# Exploring an antibody interface with a chemoreceptor protein

The target is a chemoreceptor zinc-binding domain-containing protein from Pseudomonadota.

Target sequence: MSGLSTSAMDKRPFKGKGGSEGMSQWVLEWQHRNARALERVVRDMEAVAQESKRMPGSQWYLYLHSRKDTGQRFLMWRSYGARKHVHVSWDRMKAMLERMDASAREHYEEVNLMAQLLNAKEKAARTALNLANALLEGSEE

Starting antibody Fv, numbered sequentially along each chain: VH: QVQLVQSGAEVKKPGASVKVSCKAFGYDDDVISNHWVRQAPGQGLEWVGWIFDSIDLTKYAQKFQGRVTMTRDTSISTAYMELSRLRSDDTAVYYCARRIFTHPDFYYFVWGQGTMVTVSS VL: DIQMTQSPSSVSASVGDRVTIACRASQDIKDSLNWYQQRPGKAPQLLIYAADNLQSGVPSRFSGSGSGTDFTLTINSLQPEDFATYYCQQGSLLKSTFGGGTKLEIK

This is the structural model for those sequences.
Amino acid sequence: MSGLSTSAMDKRPFKGKGGSEGMSQWVLEWQHRNARALERVVRDMEAVAQESKRMPGSQWYLYLHSRKDTGQRFLMWRSYGARKHVHVSWDRMKAMLERMDASAREHYEEVNLMAQLLNAKEKAARTALNLANALLEGSEE
Amino acid sequence: QVQLVQSGAEVKKPGASVKVSCKAFGYDDDVISNHWVRQAPGQGLEWVGWIFDSIDLTKYAQKFQGRVTMTRDTSISTAYMELSRLRSDDTAVYYCARRIFTHPDFYYFVWGQGTMVTVSS
Amino acid sequence: DIQMTQSPSSVSASVGDRVTIACRASQDIKDSLNWYQQRPGKAPQLLIYAADNLQSGVPSRFSGSGSGTDFTLTINSLQPEDFATYYCQQGSLLKSTFGGGTKLEIK
Repeated sequence: MSGLSTSAMDKRPFKGKGGSEGMSQWVLEWQHRNARALERVVRDMEAVAQESKRMPGSQWYLYLHSRKDTGQRFLMWRSYGARKHVHVSWDRMKAMLERMDASAREHYEEVNLMAQLLNAKEKAARTALNLANALLEGSEE
Repeated sequence: QVQLVQSGAEVKKPGASVKVSCKAFGYDDDVISNHWVRQAPGQGLEWVGWIFDSIDLTKYAQKFQGRVTMTRDTSISTAYMELSRLRSDDTAVYYCARRIFTHPDFYYFVWGQGTMVTVSS
Repeated sequence: DIQMTQSPSSVSASVGDRVTIACRASQDIKDSLNWYQQRPGKAPQLLIYAADNLQSGVPSRFSGSGSGTDFTLTINSLQPEDFATYYCQQGSLLKSTFGGGTKLEIK
């Protein structure tokens, strides 16, 4: 494969805006797709958080947190307290769940798996969206 | 306002498989789970299972474990239920139903029109 | 799993009557109970959500009450269009459980 590598690759970022033509449409479509994916995940996170408050025994619930610096959204367990609700790690909850009946334990385990998958999906979608936005804001050079 | 439109009626022989589709139209609050519920003639509603819209997580009623597969194609807002090794007692109307989130904290079903699946020799 | 028990399985009544339908959950579900009406040949339609909240467009003669394990749907002054089958449903993120249904028939 000799010498077919001409300067075919343009290393500059795409320079498009909401147009219907060219390669800038690819970045805009990718941005839109990931923004919608993120929105869908956050709505599912809200739903899971609300449903977690209806679980049997009601000792713990999922809270939808927002990181101030990145805007990342993620579900985390909290316990009810007399004055303040506090974060509880899943490892600590697993130890406490061993004392509960199997039905209640299974519900928490299923909800936790759901929360972990949603957290992973949010992070992936947010990262993709941030990269798309960076491409659309153009080059510094 | 969400609307759910299902594929048409099916007639199948015992041992065959059927795949029912459910397409969502309207608002973007279709990010909630997609449920399948069936109703045999003259009988009550029977939950078959569900699939999440944003992640590939499913749960099936024990009665259908190993015979049912639920999938989705989010690019066309469509959910699918496939039931294999059909028996005559699988004859029913199959509904898709989506949980609609109503703030502050409640969910209820919006239903498709139903798909009649008839299993006969 | 949560079981939902509806009673009665059928009831005969006349236009103008008051009818009460009961639903019992096998464990505490707080107010996570919905009521649906299903007319013959149609998909179910939501009447009441979260035990006692009337869905938009549902006539005020319908009401729901209860919490915990015992729930009631009441229809005041039955109309001809109310002769249908009624289902309670416990909503859960991971699973949905329906009652066995109550068929309301004209006497």

Every structure and binding outcome described here is a computational prediction, not a measurement.

## VL loop 3 and VH loops 3 and 1

VL L94 rests against target V111 and M114. Which way does predicted affinity move with VL L94K? Downward, so the starting design remains the current lead. The variant has no reliable pose, but a charged lysine probably suits this hydrophobic patch poorly.

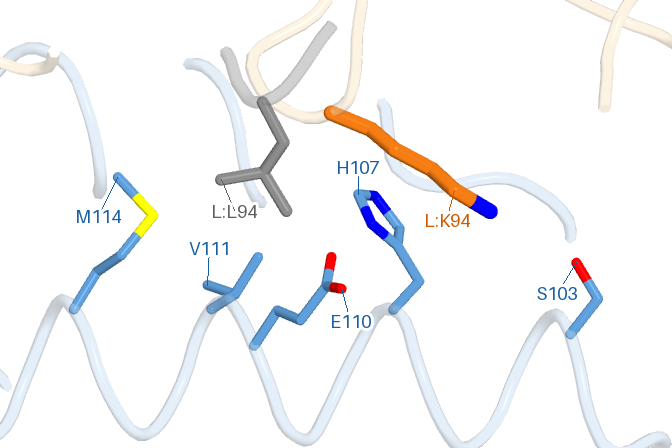
VL L94K with target S103, H107, E110, V111 and M114, showing the old side chain in gray, the new in orange and target residues in blue. These views use one predicted model apiece and draw its polar contacts as dashes; the text follows the consensus of the predictions, so the two can differ.

VH Y107 lies against target A47 and hydrogen-bonds to its backbone. How does VH Y107F change binding? It leaves predicted binding as is and is not kept. Lacking the hydroxyl, the ring only grazes target Q50, so that hydrogen bond seems dispensable.

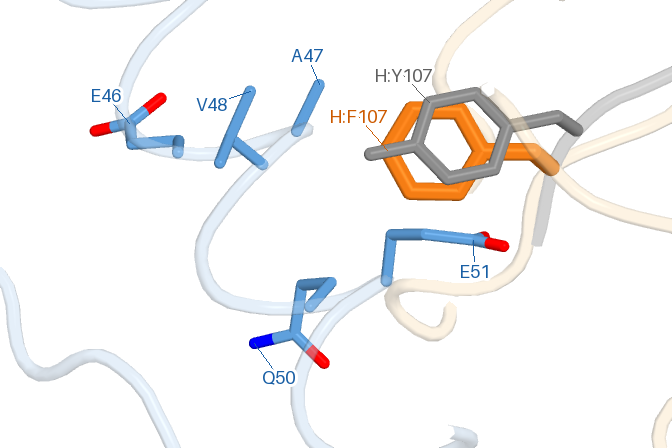
VH Y107F with target E46, A47, V48, Q50 and E51.

VH V31 brushes target R43 and D44. What would you expect VH V31G to do to binding? Probably strengthen it, according to the prediction, and this variant becomes the current lead. The glycine backbone hydrogen-bonds to target R40, while VH I55 gains contact with target M114 and VH F101 with target E46. Removing a branched side chain may free the backbone to approach the target helix.

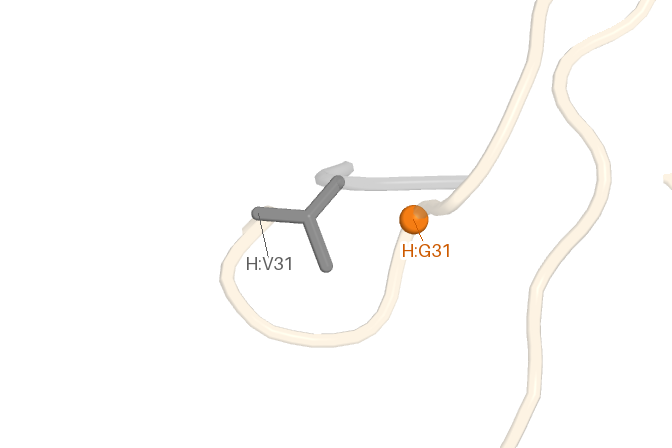
VH V31G, with the old binder laid onto the new pose.

## VH loop 3 and VL loop 1

VH F101 covers target E46, A47 and Q50, while VH P104 has no lasting target contact. What is the predicted effect of VH F101Y with P104D? Neutral, and the current lead stands. The tyrosine meets target R43 and A47, the aspartate finds no steady partner, and VH S54 loses contacts with target D44 and K121. New packing elsewhere may offset those losses.

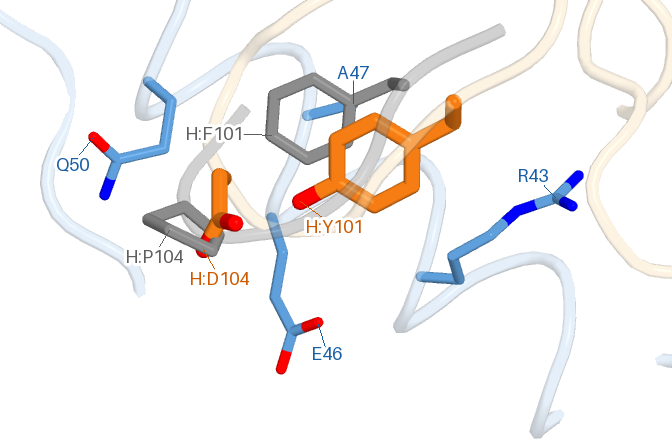
VH F101Y and P104D with target R43, E46, A47 and Q50.

VH Y107 now touches target E51 while bonding to the A47 backbone. VL K30 bonds to the backbone of target K53 and leans on R54. Where does predicted affinity go with VH Y107F plus VL K30F? Nowhere, and neither is kept. Both hydrogen bonds disappear, but VH F107 sits against target A47 and VL F30 against target R54, suggesting that packing suffices here.

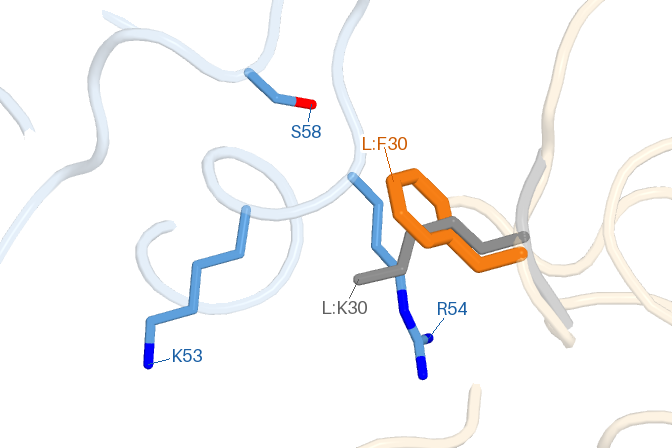
VL K30F with target K53, R54 and S58, the old binder laid onto the new pose.

## VH loop 2 and the first loops of both chains

VH W50 contacts target M114. VH S54 nestles against target V41 and D44, with hydrogen bonds to D44 and K121, and VL K30 still meets target K53 and R54. How do VH W50F, VH S54V and VL K30I together change binding? They erode predicted binding severely and are dropped. No dependable pose emerges. A smaller ring and the loss of a hydroxyl beside target D44 are plausible causes, but this trial cannot separate the replacements.

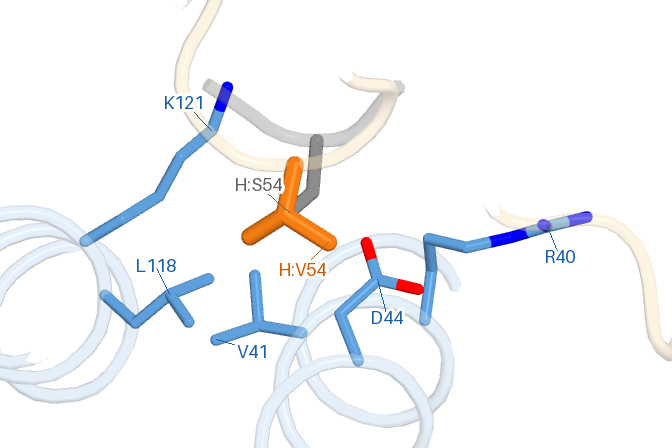
VH S54V laid onto the earlier design's pose, with target R40, V41, D44, L118 and K121.

VH I32 presses on target A47, while VL D31 and S32 skim target R54. What should VH I32V with VL D31N and S32A do to binding? The prediction is that they weaken it, so the current lead stays. The shorter valine scarcely reaches target D44 and A47, and both VL positions still skim R54. Lost packing may contribute, although VH R99 gains a salt bridge to target E51, and the contacts leave the cause unsettled.

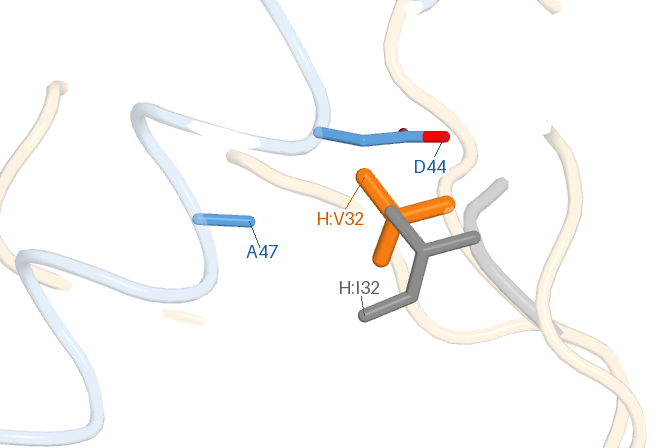
VH I32V with target D44 and A47.

VH G31 bonds through its backbone to target R40, VL K30 meets target K53 and R54, and VL K95 grazes target H107. What is the predicted effect of VH G31D with VL K30E and K95H? Strongly negative, and all are discarded. With no trustworthy pose, the reason is uncertain. Losing glycine's flexibility could matter, as could the sizeable shift toward negative charge.

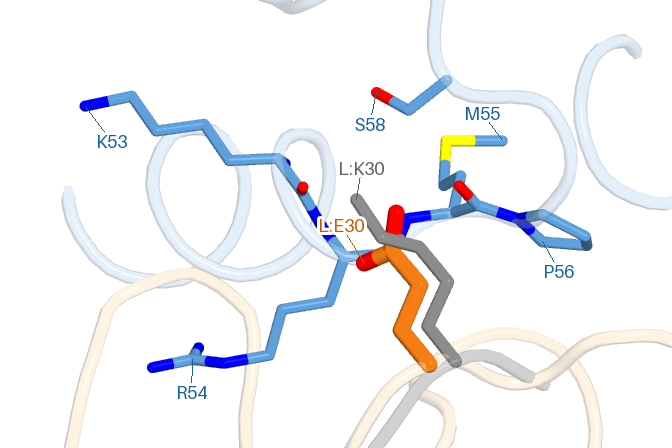
VL K30E laid onto the earlier design's pose, with target K53, R54, M55, P56 and S58.

## The VL contacts

VL K30 retains its bond to the target K53 backbone and its contact with R54. Which way does predicted affinity move with VL K30I alone? It stays put, as does the current lead. Isoleucine loses the bond but still lies along target R54. This tolerance suggests that the earlier triple containing VL K30I suffers from its VH replacements, or from the combination.

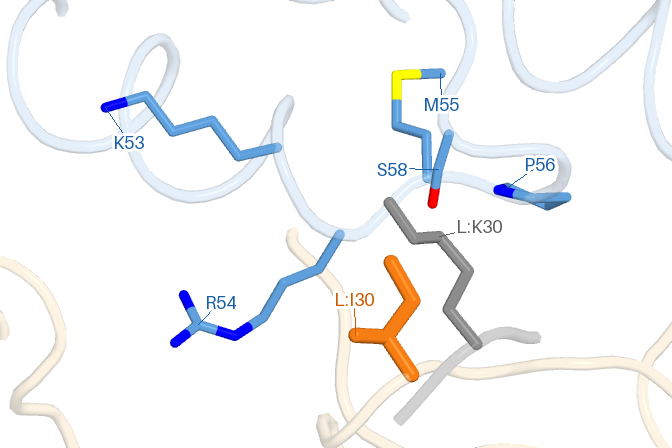
VL K30I with target K53, R54, M55, P56 and S58.

In the current lead, VL L94 touches target H107, E110, V111 and M114. How does VL L94V change binding? Predicted binding is much the same, and leucine stays. Valine reaches only target H107 and E110. Set beside the lysine result, this suggests that nonpolar character matters more here than reach.

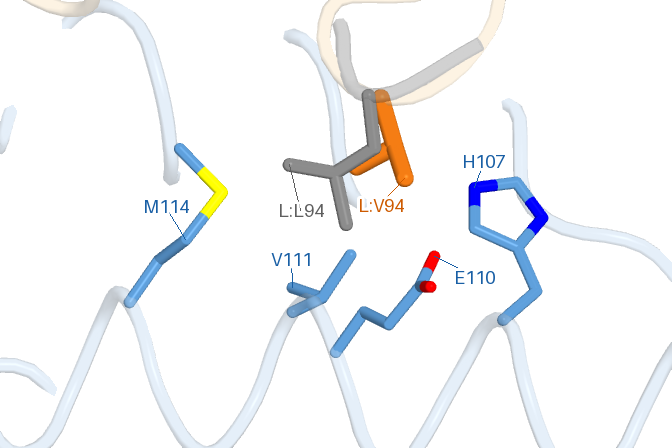
VL L94V with target H107, E110, V111 and M114.

## The VH loops along the target helices

VH F101 covers target E46, A47 and Q50, while VH P104 and D105 lack steady partners. What would you expect from VH F101Y, P104D and D105Y together? Stronger binding is predicted, and all three enter the current lead.

VH Y105 takes over the patch at target E46, A47 and Q50. VH Y101 hydrogen-bonds to target R43, and VH D104 and Y105 make backbone hydrogen bonds with target R54. Since the other two replacements are neutral as a pair, VH D105Y makes the difference in their company. A broad ring probably suits this surface better than a short acid that target E46 could repel.

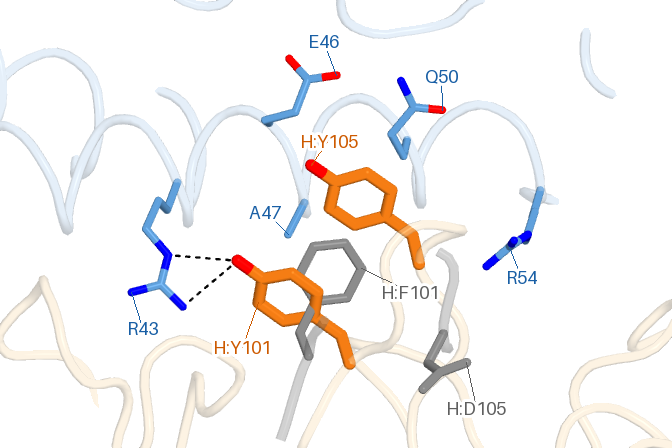
VH D105Y and F101Y with target R43, E46, A47, Q50 and R54, the old binder laid onto the new pose.

VH F52 rests on target M114. What is the predicted effect of VH F52W? Neutral, so it is not adopted. Tryptophan keeps that contact, reaches target V48 and hydrogen-bonds to target D44. However, VH D53 loses its salt bridge to target R40, which may cancel the gain.

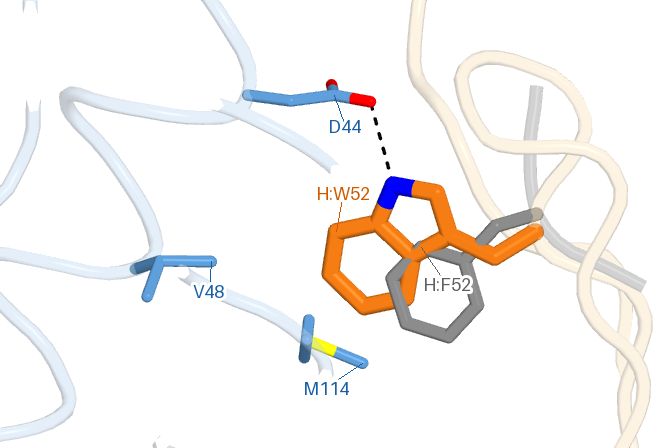
VH F52W with target D44, V48 and M114.

VH S54 touches target V41 and hydrogen-bonds to D44, while VH F52 still rests on target M114. Where does predicted affinity go when VH F52W comes with S54T? Upward, and both join the current lead.

Both new residues hydrogen-bond to target D44. Tryptophan also fits against target V48 and M114, and threonine against target R40 and V41. VH D29 replaces VH D53 as the salt-bridge partner of target R40. Threonine tips the balance, at least alongside tryptophan, probably by adding a methyl group while keeping the hydroxyl that the earlier valine lacks.

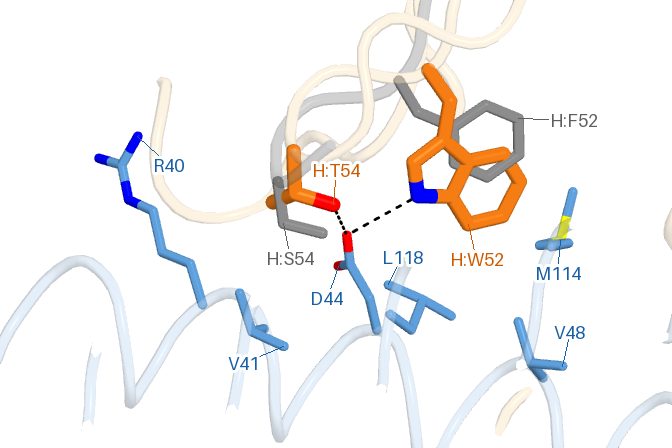
VH S54T and F52W with target R40, V41, D44, V48, M114 and L118.

VH S33 makes no consistent contact with the target. How does VH S33Q change binding? It boosts predicted binding and is kept. Glutamine has no steady target partner either, but VH W52 gains contact with target L118 and VH D56 forms a salt bridge with target K121, while some packing is lost elsewhere. Direct contacts do not explain the gain, which may come from a shift in the neighboring loops.

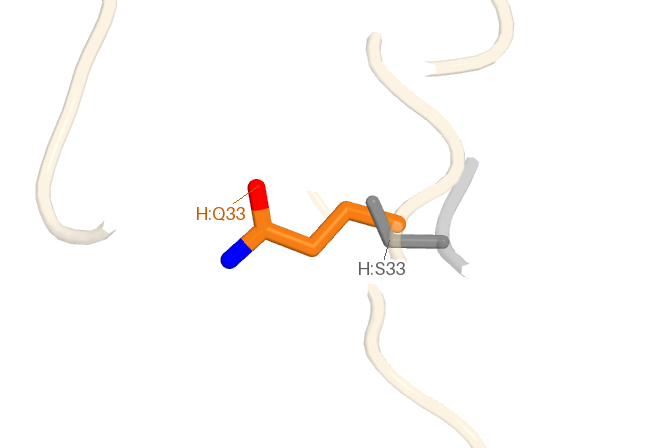
A close-up of VH S33Q.

## The whole interface

This last lead is the best design overall and is predicted to bind far better than the start. It carries VH V31G, S33Q, F52W, S54T, F101Y, P104D and D105Y, with VL unchanged.

Final sequence: VH: QVQLVQSGAEVKKPGASVKVSCKAFGYDDDGIQNHWVRQAPGQGLEWVGWIWDTIDLTKYAQKFQGRVTMTRDTSISTAYMELSRLRSDDTAVYYCARRIYTHDYFYYFVWGQGTMVTVSS VL: DIQMTQSPSSVSASVGDRVTIACRASQDIKDSLNWYQQRPGKAPQLLIYAADNLQSGVPSRFSGSGSGTDFTLTINSLQPEDFATYYCQQGSLLKSTFGGGTKLEIK

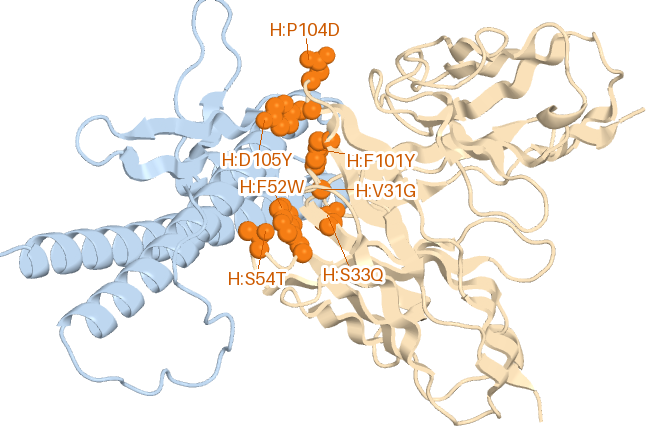
The final complex, with the target pale blue, the binder pale orange and side chains that differ from the start as orange spheres.

The predictions favor nonpolar cover around target M114, L117 and L118, supplied by VH W50, W52, I55 and L57 and VL L93 and L94. Beside target D44 they favor side chains that both pack and donate a hydrogen bond, as VH W52 and T54 do together. They also favor an aromatic ring at VH 105, accompanied by VH Y101 and D104, over target E46, A47 and Q50, along with glycine at VH 31 and glutamine at VH 33. Modelled salt bridges join VH D29, D56, K59 and R99 to target R40, K121, E110 and E51, respectively, though no trial tests them directly.

VL 30 tolerates hydrophobic side chains, and VH 107 can spare its hydroxyl. The predictions argue against lysine at VL 94. Less certainly, because the evidence comes from combined replacements, they discourage shrinking VH 32 or 50, removing the hydroxyl at VH 54, and placing acids at VH 31 and VL 30.